Fitting a helical minibinder to a charged face of a DUF1330 protein

A surface rich in lysine, arginine and glutamate poses an awkward problem for a binder. These side chains have charged tips that are comfortable in water and hydrocarbon stems that can be buried, so each offers a choice between pairing and covering. The target here, a DUF1330 domain-containing protein from a Gammaproteobacteria bacterium, presents such a surface across a helical stretch and a neighboring strand.

Target sequence: MSILLVAIMQVKDGEKLAEYRKVVGPMVRARGGELVVKAKKQEDLKGISDDGDLLIFRFADEATFRSWWDSPEYAELIPLRDAGSSGVFTLYTE

The binder has 87 residues and meets the target with its second and third helices.

Starting binder sequence: SEELRREQQELLEEMEELLEEYSEETGGNYYRVYEAAEDLWVFFQREFPPENEEERELLDEAYEEFNRIVNRLMKRIKEERRRREQQ

The predicted pose of the binder on its target:
């Protein structure tokens, strides 16, 4: 069963965010994950959600997702991520 | 197949041209150029969904080539900025 990582992200520093994503993209791809959706929030139709860009990554299973998310290599990138952006990450089962 | 490889290469060439044009239009804006590269890769994946392991391998080769294209362009953006600062 596929795992979806759903991110709602706000940009704090565009260059730092780009540097972060440039390293993360190949890192995720090497583990079989892929960026499948990138979108901008248009409007809330019911309730209030955070503003920000929507990104959805698909992984084959949770073990594959955790092999990246819990890796020391990814952990080293967290300061860059937080300098460039804010937001929430949520995991879904597809 | 050789036809699928050719189609992928043609699209990669078009994507490279688009990124170079966009880089000029934005004055070498690092964030905007990289954001556009992400959009183009999402588009590429949708055009070439793999149906078997051979097609998956071909898509992975295309990803690596596109990643090299993007890295070269992003490096050029930084180098051009550095040269202007040294003049």
């Amino acid at each position: 069963m596929s795992i979806l990582l759903v991110a709602i992200m706000q940009v704090k520093d565009g260059e730092k965010l780009a540097e972060y994503r440039k390293v993360v993209g190949p890192m995720v791809r090497a583990r079989g994950g892929e960026l499948v959706v990138k979108a901008k929030k248009q409007e809330d139709l019911k309730g209030i959600s955070d503003d920000g860009d929507l990104l959805i990554f698909r992984f084959a299973d949770e073990a594959t997702f955790r092999s990246w998310w819990d890796s020391p290599e990814y952990a080293e990138l967290i300061p860059l991520r937080d300098a460039g952006s804010s937001g929430v990450f949520t995991l879904y089962t597809e | 197949s050789e036809e699928l490889r050719r189609e992928q290469q043609e699209l990669l060439e078009e994507m490279e041209e688009l990124l170079e044009e966009y880089s000029e239009e934005t004055g070498g804006n690092y964030y905007r150029v990289y954001e556009a590269a992400e959009d183009l890769w999402v588009f590429f994946q949708r055009e070439f969904p793999p149906e078997n392991e051979e097609e998956r391998e071909l898509l992975d080769e295309a990803y690596e080539e596109f990643n090299r294209i993007v890295n070269r362009l992003m490096k050029r953006i930084k180098e051009e900025r550095r040269r202007r600062e040294q003049q």

All structures and binding outcomes below are computational predictions, with no experiments behind them. Each design mutates the template, meaning the best binder so far.

1. Tyr30→Arg/Glu38→Tyr/Gln45→Asp changes three spots along the binder's second helix. Tyr30 rests on the target's Glu15, Ala18 and Glu19, Glu38 pairs with its Arg21 and Lys38, and Gln45 hydrogen-bonds to its Arg29 and Leu35 backbone. The result is a large predicted loss. The model cannot place this binder reliably, and no single mutation can be blamed.

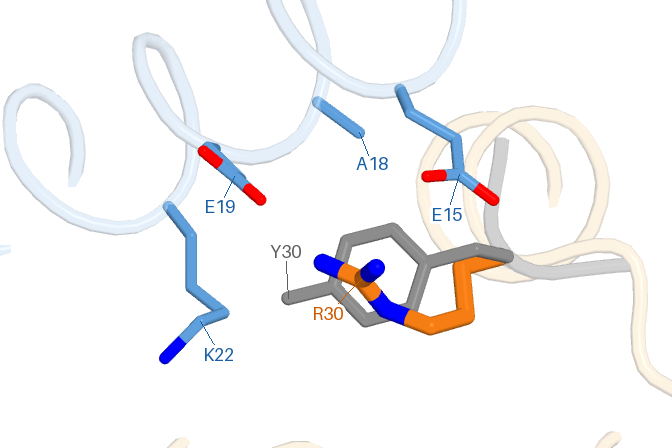
Tyr30→Arg laid onto the template's pose, with the old side chain gray, the new one orange, and target Glu15, Ala18, Glu19 and Lys22 blue. Here and below, any dashes link polar atoms that lie close in one sampled model; only those that persist from model to model count as bonds in the text.

2. In Tyr34→Phe/Glu51→Arg/Asn67→Asp, the old tyrosine lies against target Ala18, Arg21 and Lys22 and hydrogen-bonds to the Arg21 backbone. Glu51 sits in a loop with no steady partner, and Asn67 grazes target Pro26. Predicted affinity is higher, and this becomes the template. Phe34 keeps the packing without the hydrogen bond, while the other two gain no contacts. The hydroxyl may not repay the cost of burying it, though any of the three mutations could contribute.

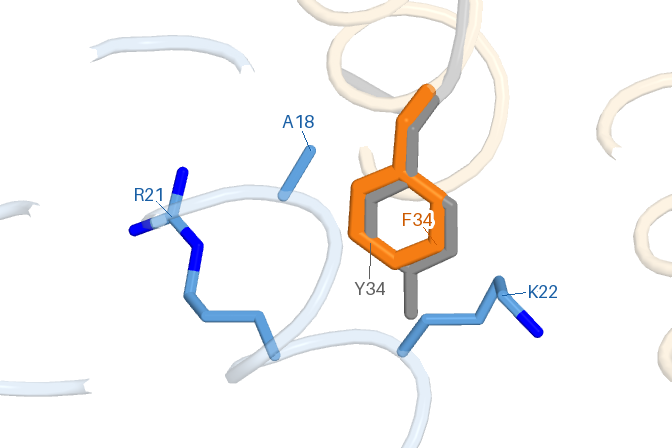
Tyr34→Phe beside target Ala18, Arg21 and Lys22.

3. Glu38→Leu replaces the acid that bridges target Arg21 and Lys38. It is predicted to destabilize the complex. Leucine touches target Leu35 and Lys38, and binder Glu35 picks up Arg21, but this apparently cannot replace a negative charge between two positive ones.

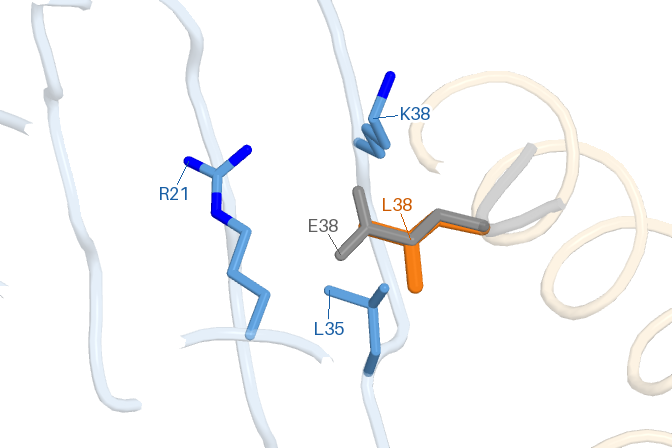
Glu38→Leu among target Arg21, Leu35 and Lys38.

4. Tyr31→Glu/Leu58→Ile/Leu59→Met alters a ring lying on target Gly14 and two third-helix leucines with little or no target contact. Predicted affinity is about the same, so the template stays. Glu31 still reaches Gly14, suggesting that this contact needs no ring.

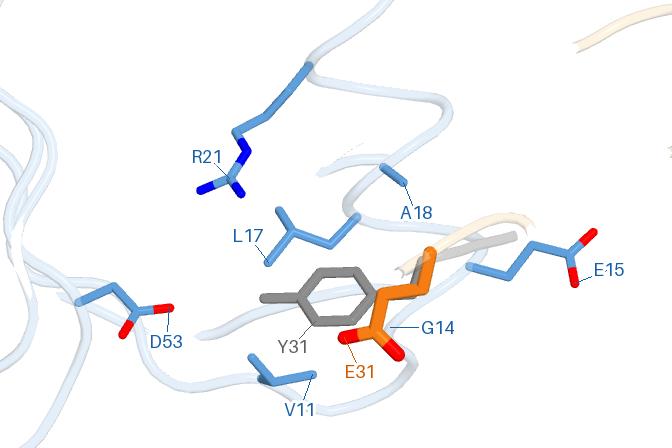
Tyr31→Glu near target Gly14, Glu15 and Leu17.

5. Tyr63→Leu removes a third-helix ring that covers target Pro26 and Arg29 and hydrogen-bonds to the Gly25 backbone. By the model, this design is far less likely to bind. Leucine only brushes Arg29, which also loses its bonds to binder Gln45 and Asp60 and pairs with Asp67 instead. The tyrosine probably both fills space and positions that arginine.

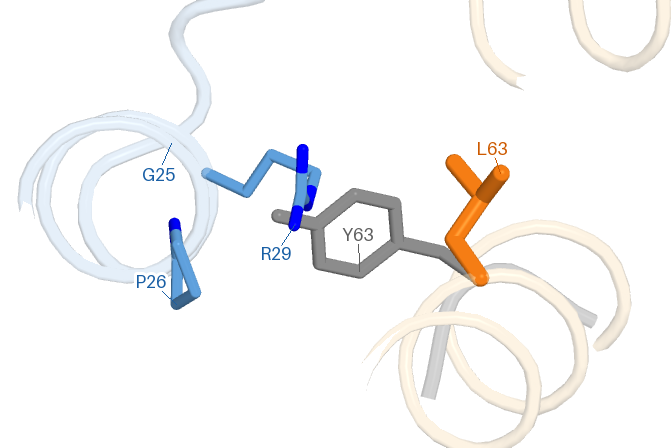
Tyr63→Leu beside target Gly25, Pro26 and Arg29.

6. Phe34→Thr/Asp60→Leu/Tyr63→Trp changes the rings over target Ala18 and Pro26, plus the acid paired with target Arg29. Predicted affinity falls sharply, and no dependable pose emerges. Threonine may be too small, tryptophan too bulky, or the lost charge costly.

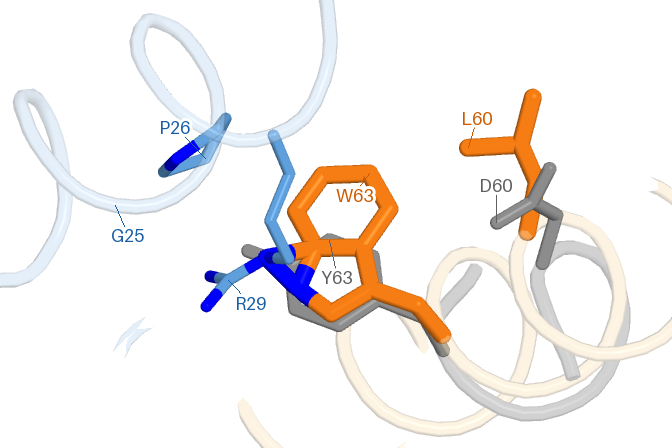
Tyr63→Trp and Asp60→Leu with target Gly25, Pro26 and Arg29.

7. Asn71→Ser shortens a third-helix residue that hydrogen-bonds to target Lys22. The prediction hardly moves, and the template is kept. Serine preserves the bond, while binder Asp67 and Val70 engage Lys22 and Met74 lets go, perhaps an even trade.

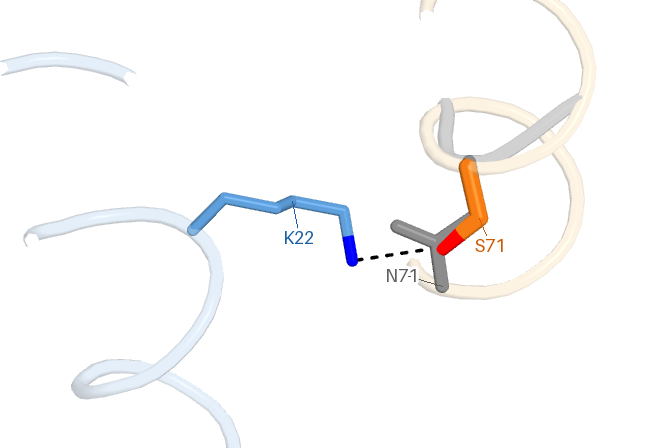
Asn71→Ser next to target Lys22.

8. Phe34→Tyr/Asp60→Asn/Tyr63→Phe adds a hydroxyl to the ring on target Arg21, neutralizes a partner of Arg29, and removes the hydroxyl bonded to Gly25. This brings a predicted loss. Tyr34 regains its backbone bond, Asn60 hydrogen-bonds to Arg29, and Phe63 keeps its packing but loses the bond to Gly25. Since both rings hold their places, the polar changes are the likely cause.

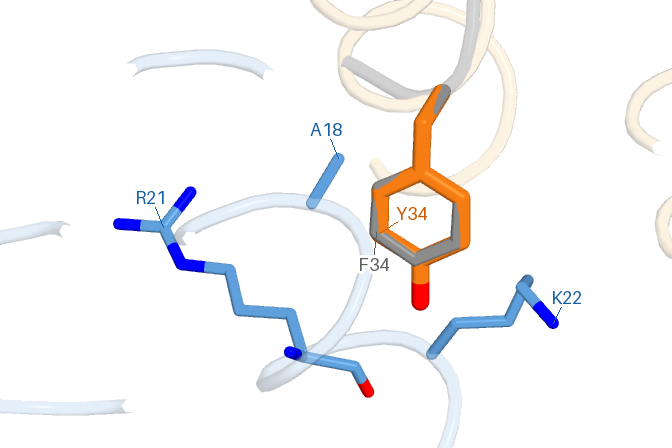
Phe34→Tyr against target Ala18, Arg21 and Lys22.

9. Asp60→Asn alone removes the charge paired with target Arg29. Predicted affinity is essentially unchanged, and the template keeps Asp60. A hydrogen bond from asparagine seems an adequate substitute, which points to one or both ring mutations as the trouble in design 8.

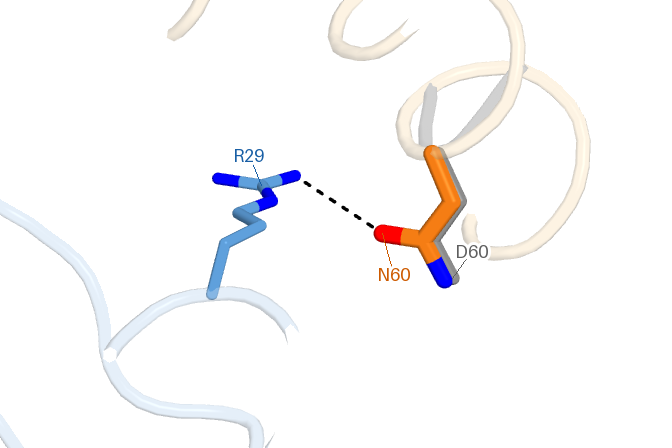
Asp60→Asn facing target Arg29.

10. Ser23→Asn/Tyr31→Glu/Asn71→Ser changes a first-helix residue with no steady target contact and the residues touching target Gly14 and Lys22. Together they are predicted to stabilize the complex, and all three enter the template. Both contacts persist, and binder Asp67 and Val70 close around Lys22. Binder Glu35 loses both a salt bridge to target Lys40 and an unfavorable approach to target Asp53. Glu31 and Ser71 each appeared in a neutral design earlier, so the contacts do not clearly explain the gain.

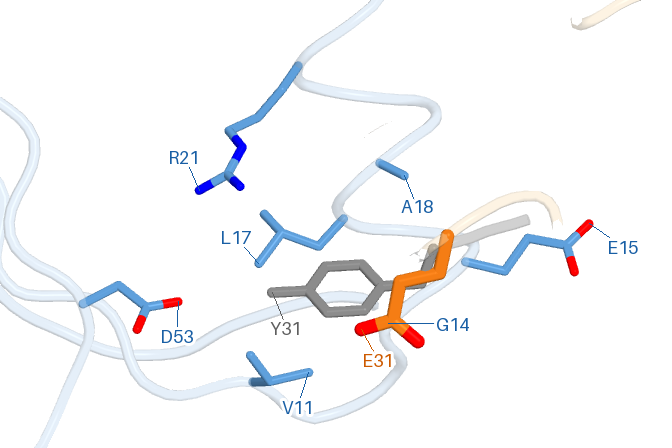
Tyr31→Glu with target Gly14, Leu17, Ala18 and Arg21.

11. Tyr30→Lys/Phe34→Asp/Glu38→Asp puts charges in place of both rings flanking target Ala18 and shortens the acid between target Arg21 and Lys38. The predicted loss is large, with no trustworthy placement of the binder. Stripping so much nonpolar surface from the second helix is a plausible cause.

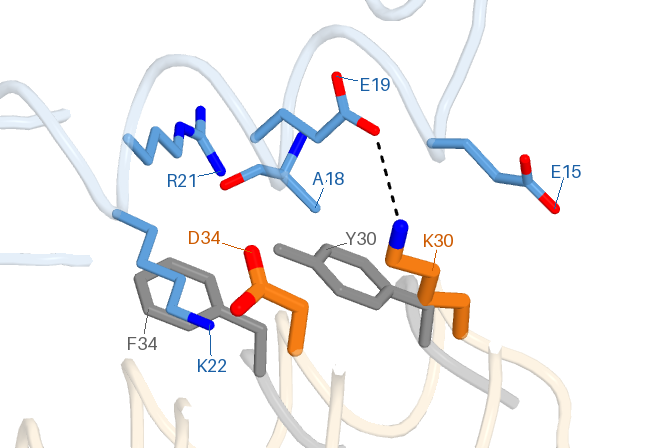
Tyr30→Lys and Phe34→Asp along target Glu15, Ala18, Glu19, Arg21 and Lys22.

12. Asp39→Gln/Arg56→Met/Asp67→Tyr replaces residues salt-bridged to target Lys38, Glu34 and Lys22, respectively. Modelled affinity is much lower. The binder shifts: Tyr67 lands on target Ala18, Arg21 and Lys22, and binder Tyr30 leaves its usual patch for Gly14. The new ring may compete for the surface under binder Phe34, with fewer charge pairs to hold the original alignment.

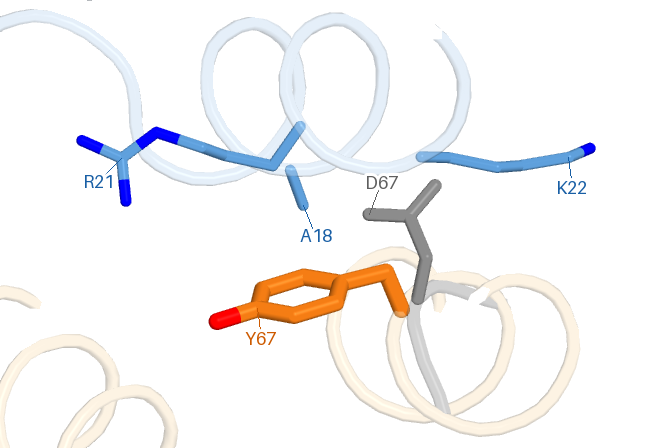
Asp67→Tyr at target Ala18, Arg21 and Lys22, with the old binder laid onto the new pose.

13. Glu31→Ile/Glu35→Leu/Arg56→Lys alters the binder's contacts with target Gly14, Lys38 and Glu34, in that order. The model finds binding much less likely and settles on no convincing pose. Losing two acids near the target's basic residues may matter, but there are no reliable contacts to confirm it.

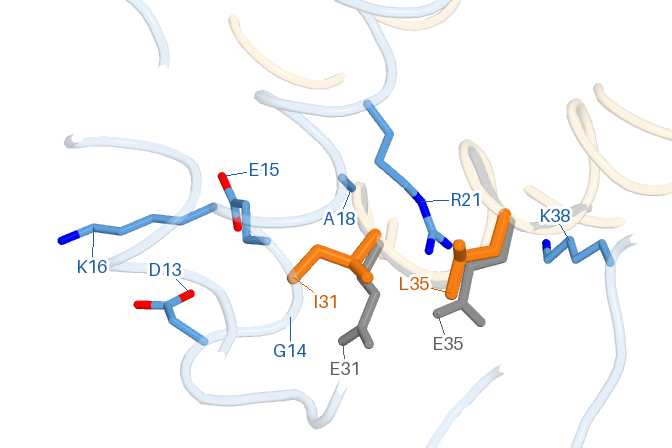
Glu31→Ile and Glu35→Leu laid onto the template's pose, near target Gly14, Arg21 and Lys38.

14. Glu35→Leu/Tyr63→Phe/Asp67→Phe makes three positions more hydrophobic. The old residues bond to target Lys38 (through the binder's backbone), Gly25 and Lys22. A steep predicted loss follows. Phe67 settles on target Ala18, Arg21 and Lys22, the pose shifts, and binder Tyr30 again leaves its patch. The resemblance to design 12 suggests that a ring at 67 pulls the binder out of register, although neither design isolates it.

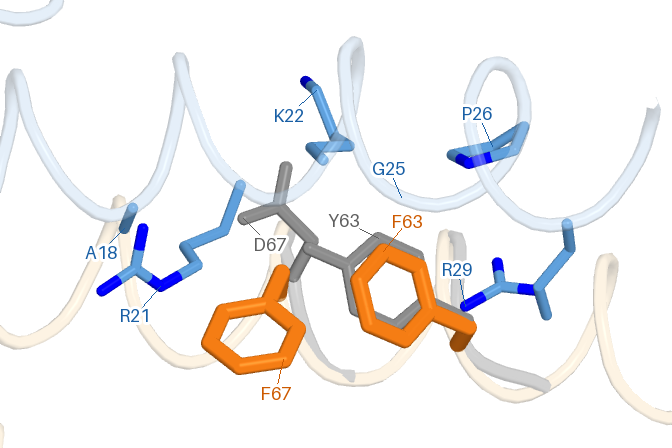
Tyr63→Phe and Asp67→Phe by target Ala18, Arg21, Lys22, Pro26 and Arg29, with the old binder laid onto the new pose.

15. Tyr30→Gln/Glu38→Asp/Asp67→Glu removes the ring on target Glu15, Ala18 and Glu19, shortens the acid serving Arg21 and Lys38, and lengthens the one serving Lys22. The set is predicted to destabilize the complex severely, leaving the pose uncertain. Every charge is conserved, so shape and reach are the likelier problems.

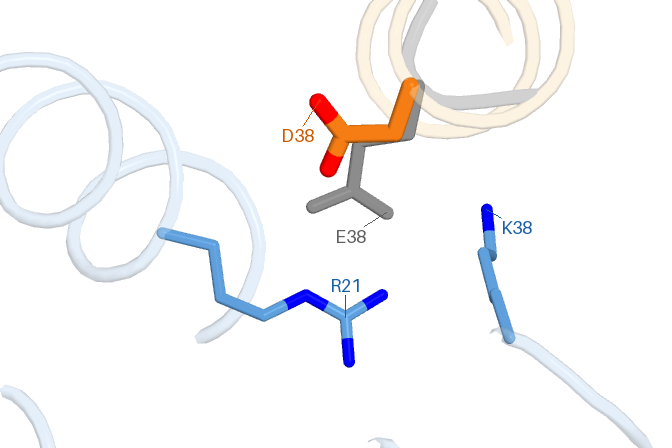
Glu38→Asp laid onto the template's pose, with target Arg21 and Lys38.

16. Tyr30→Glu changes only the ring on target Glu15, Ala18 and Glu19. Predicted affinity is far lower. The packing disappears, and the new carboxylate sits near Glu15, which also loses its salt bridge to binder Lys78. Repulsion probably adds to the damage, but designs with arginine, lysine or glutamine here also fare badly, alongside other mutations, so the missing ring is the common thread.

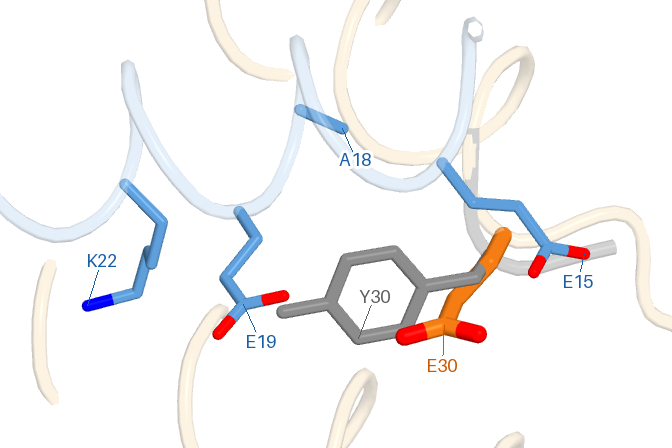
Tyr30→Glu opposite target Glu15, Ala18, Glu19 and Lys22.

17. Phe34→Ile/Gln45→Asp/Tyr63→Leu swaps the rings on target Arg21 and Pro26 for branched chains and puts an acid where glutamine bonds to target Arg29 and Leu35. The model predicts a large loss. Ile34 no longer reaches Arg21, Leu63 touches only Arg29, and Asp45 faces the like charge of target Glu34. Binder Arg56 and Asp60 also lose their salt bridges. Thinner packing and repulsion probably both contribute.

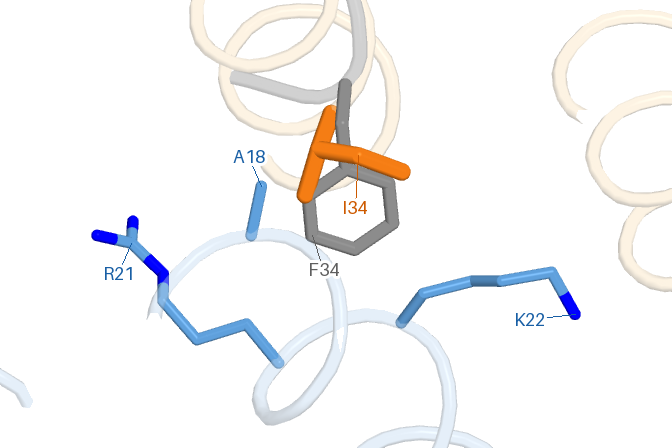
Phe34→Ile over target Ala18, Arg21 and Lys22.

18. Met74→Leu changes a third-helix residue that originally touches target Lys22 but has no steady contact in the current template. The outcome is a predicted gain, and the mutation is kept. Leu74 lies against Lys22, and binder Glu38 adds a contact with target Leu35. Leucine favors helices and is less flexible than methionine, so it may cover the lysine's stem at lower cost.

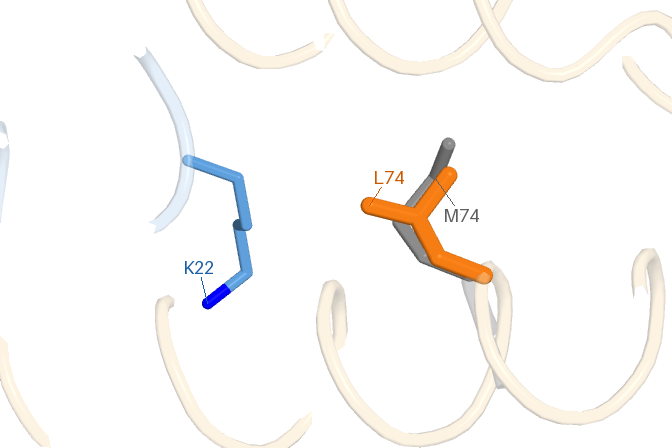
Met74→Leu beside target Lys22.

The best binder is design 18, with predicted affinity far above the start and a confidently modelled interface. It carries Ser23→Asn/Tyr31→Glu/Tyr34→Phe/Glu51→Arg/Asn67→Asp/Asn71→Ser/Met74→Leu.

Final binder sequence: SEELRREQQELLEEMEELLEEYNEETGGNYERVFEAAEDLWVFFQREFPPRNEEERELLDEAYEEFDRIVSRLLKRIKEERRRREQQ

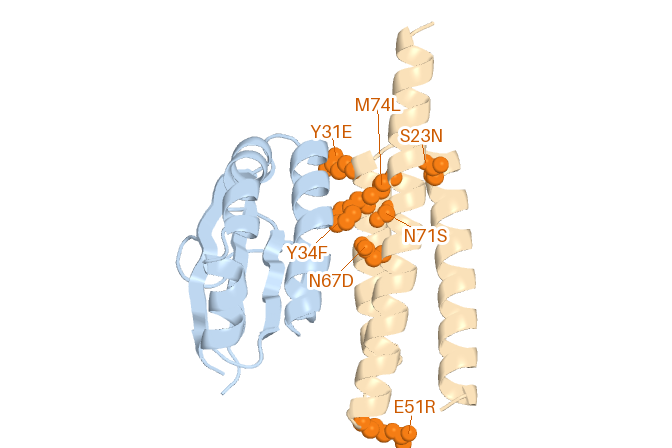
The final complex, with the target pale blue, the binder pale orange, and side chains that differ from the start as orange spheres.

The predictions favor three aromatic binder residues along the target's helical stretch: Tyr30 over Glu15, Ala18 and Glu19; Phe34 over Ala18, Arg21 and Lys22; and Tyr63 over Pro26 and Arg29, bonded to the Gly25 backbone. The case is most direct for positions 30 and 63, where single mutations cause large predicted losses.

Around these rings, the model prefers side chains suited to both the tips and the stems of the target's basic residues. Binder Glu38 bridges target Arg21 and Lys38. Target Lys22 gets polar partners in Asp67 and Ser71, and nonpolar cover from Val70 and Leu74. There is some freedom at binder positions 31 (tyrosine or glutamate), 60 (aspartate or asparagine) and 71 (asparagine or serine).

The predictions argue against replacing the rings with aliphatic or charged residues, or making position 38 hydrophobic. More tentatively, since these changes appear only in combinations, they disfavor a shorter acid at 38, an acid at 45, leucine at 35, replacing Arg56, and an extra ring at 67.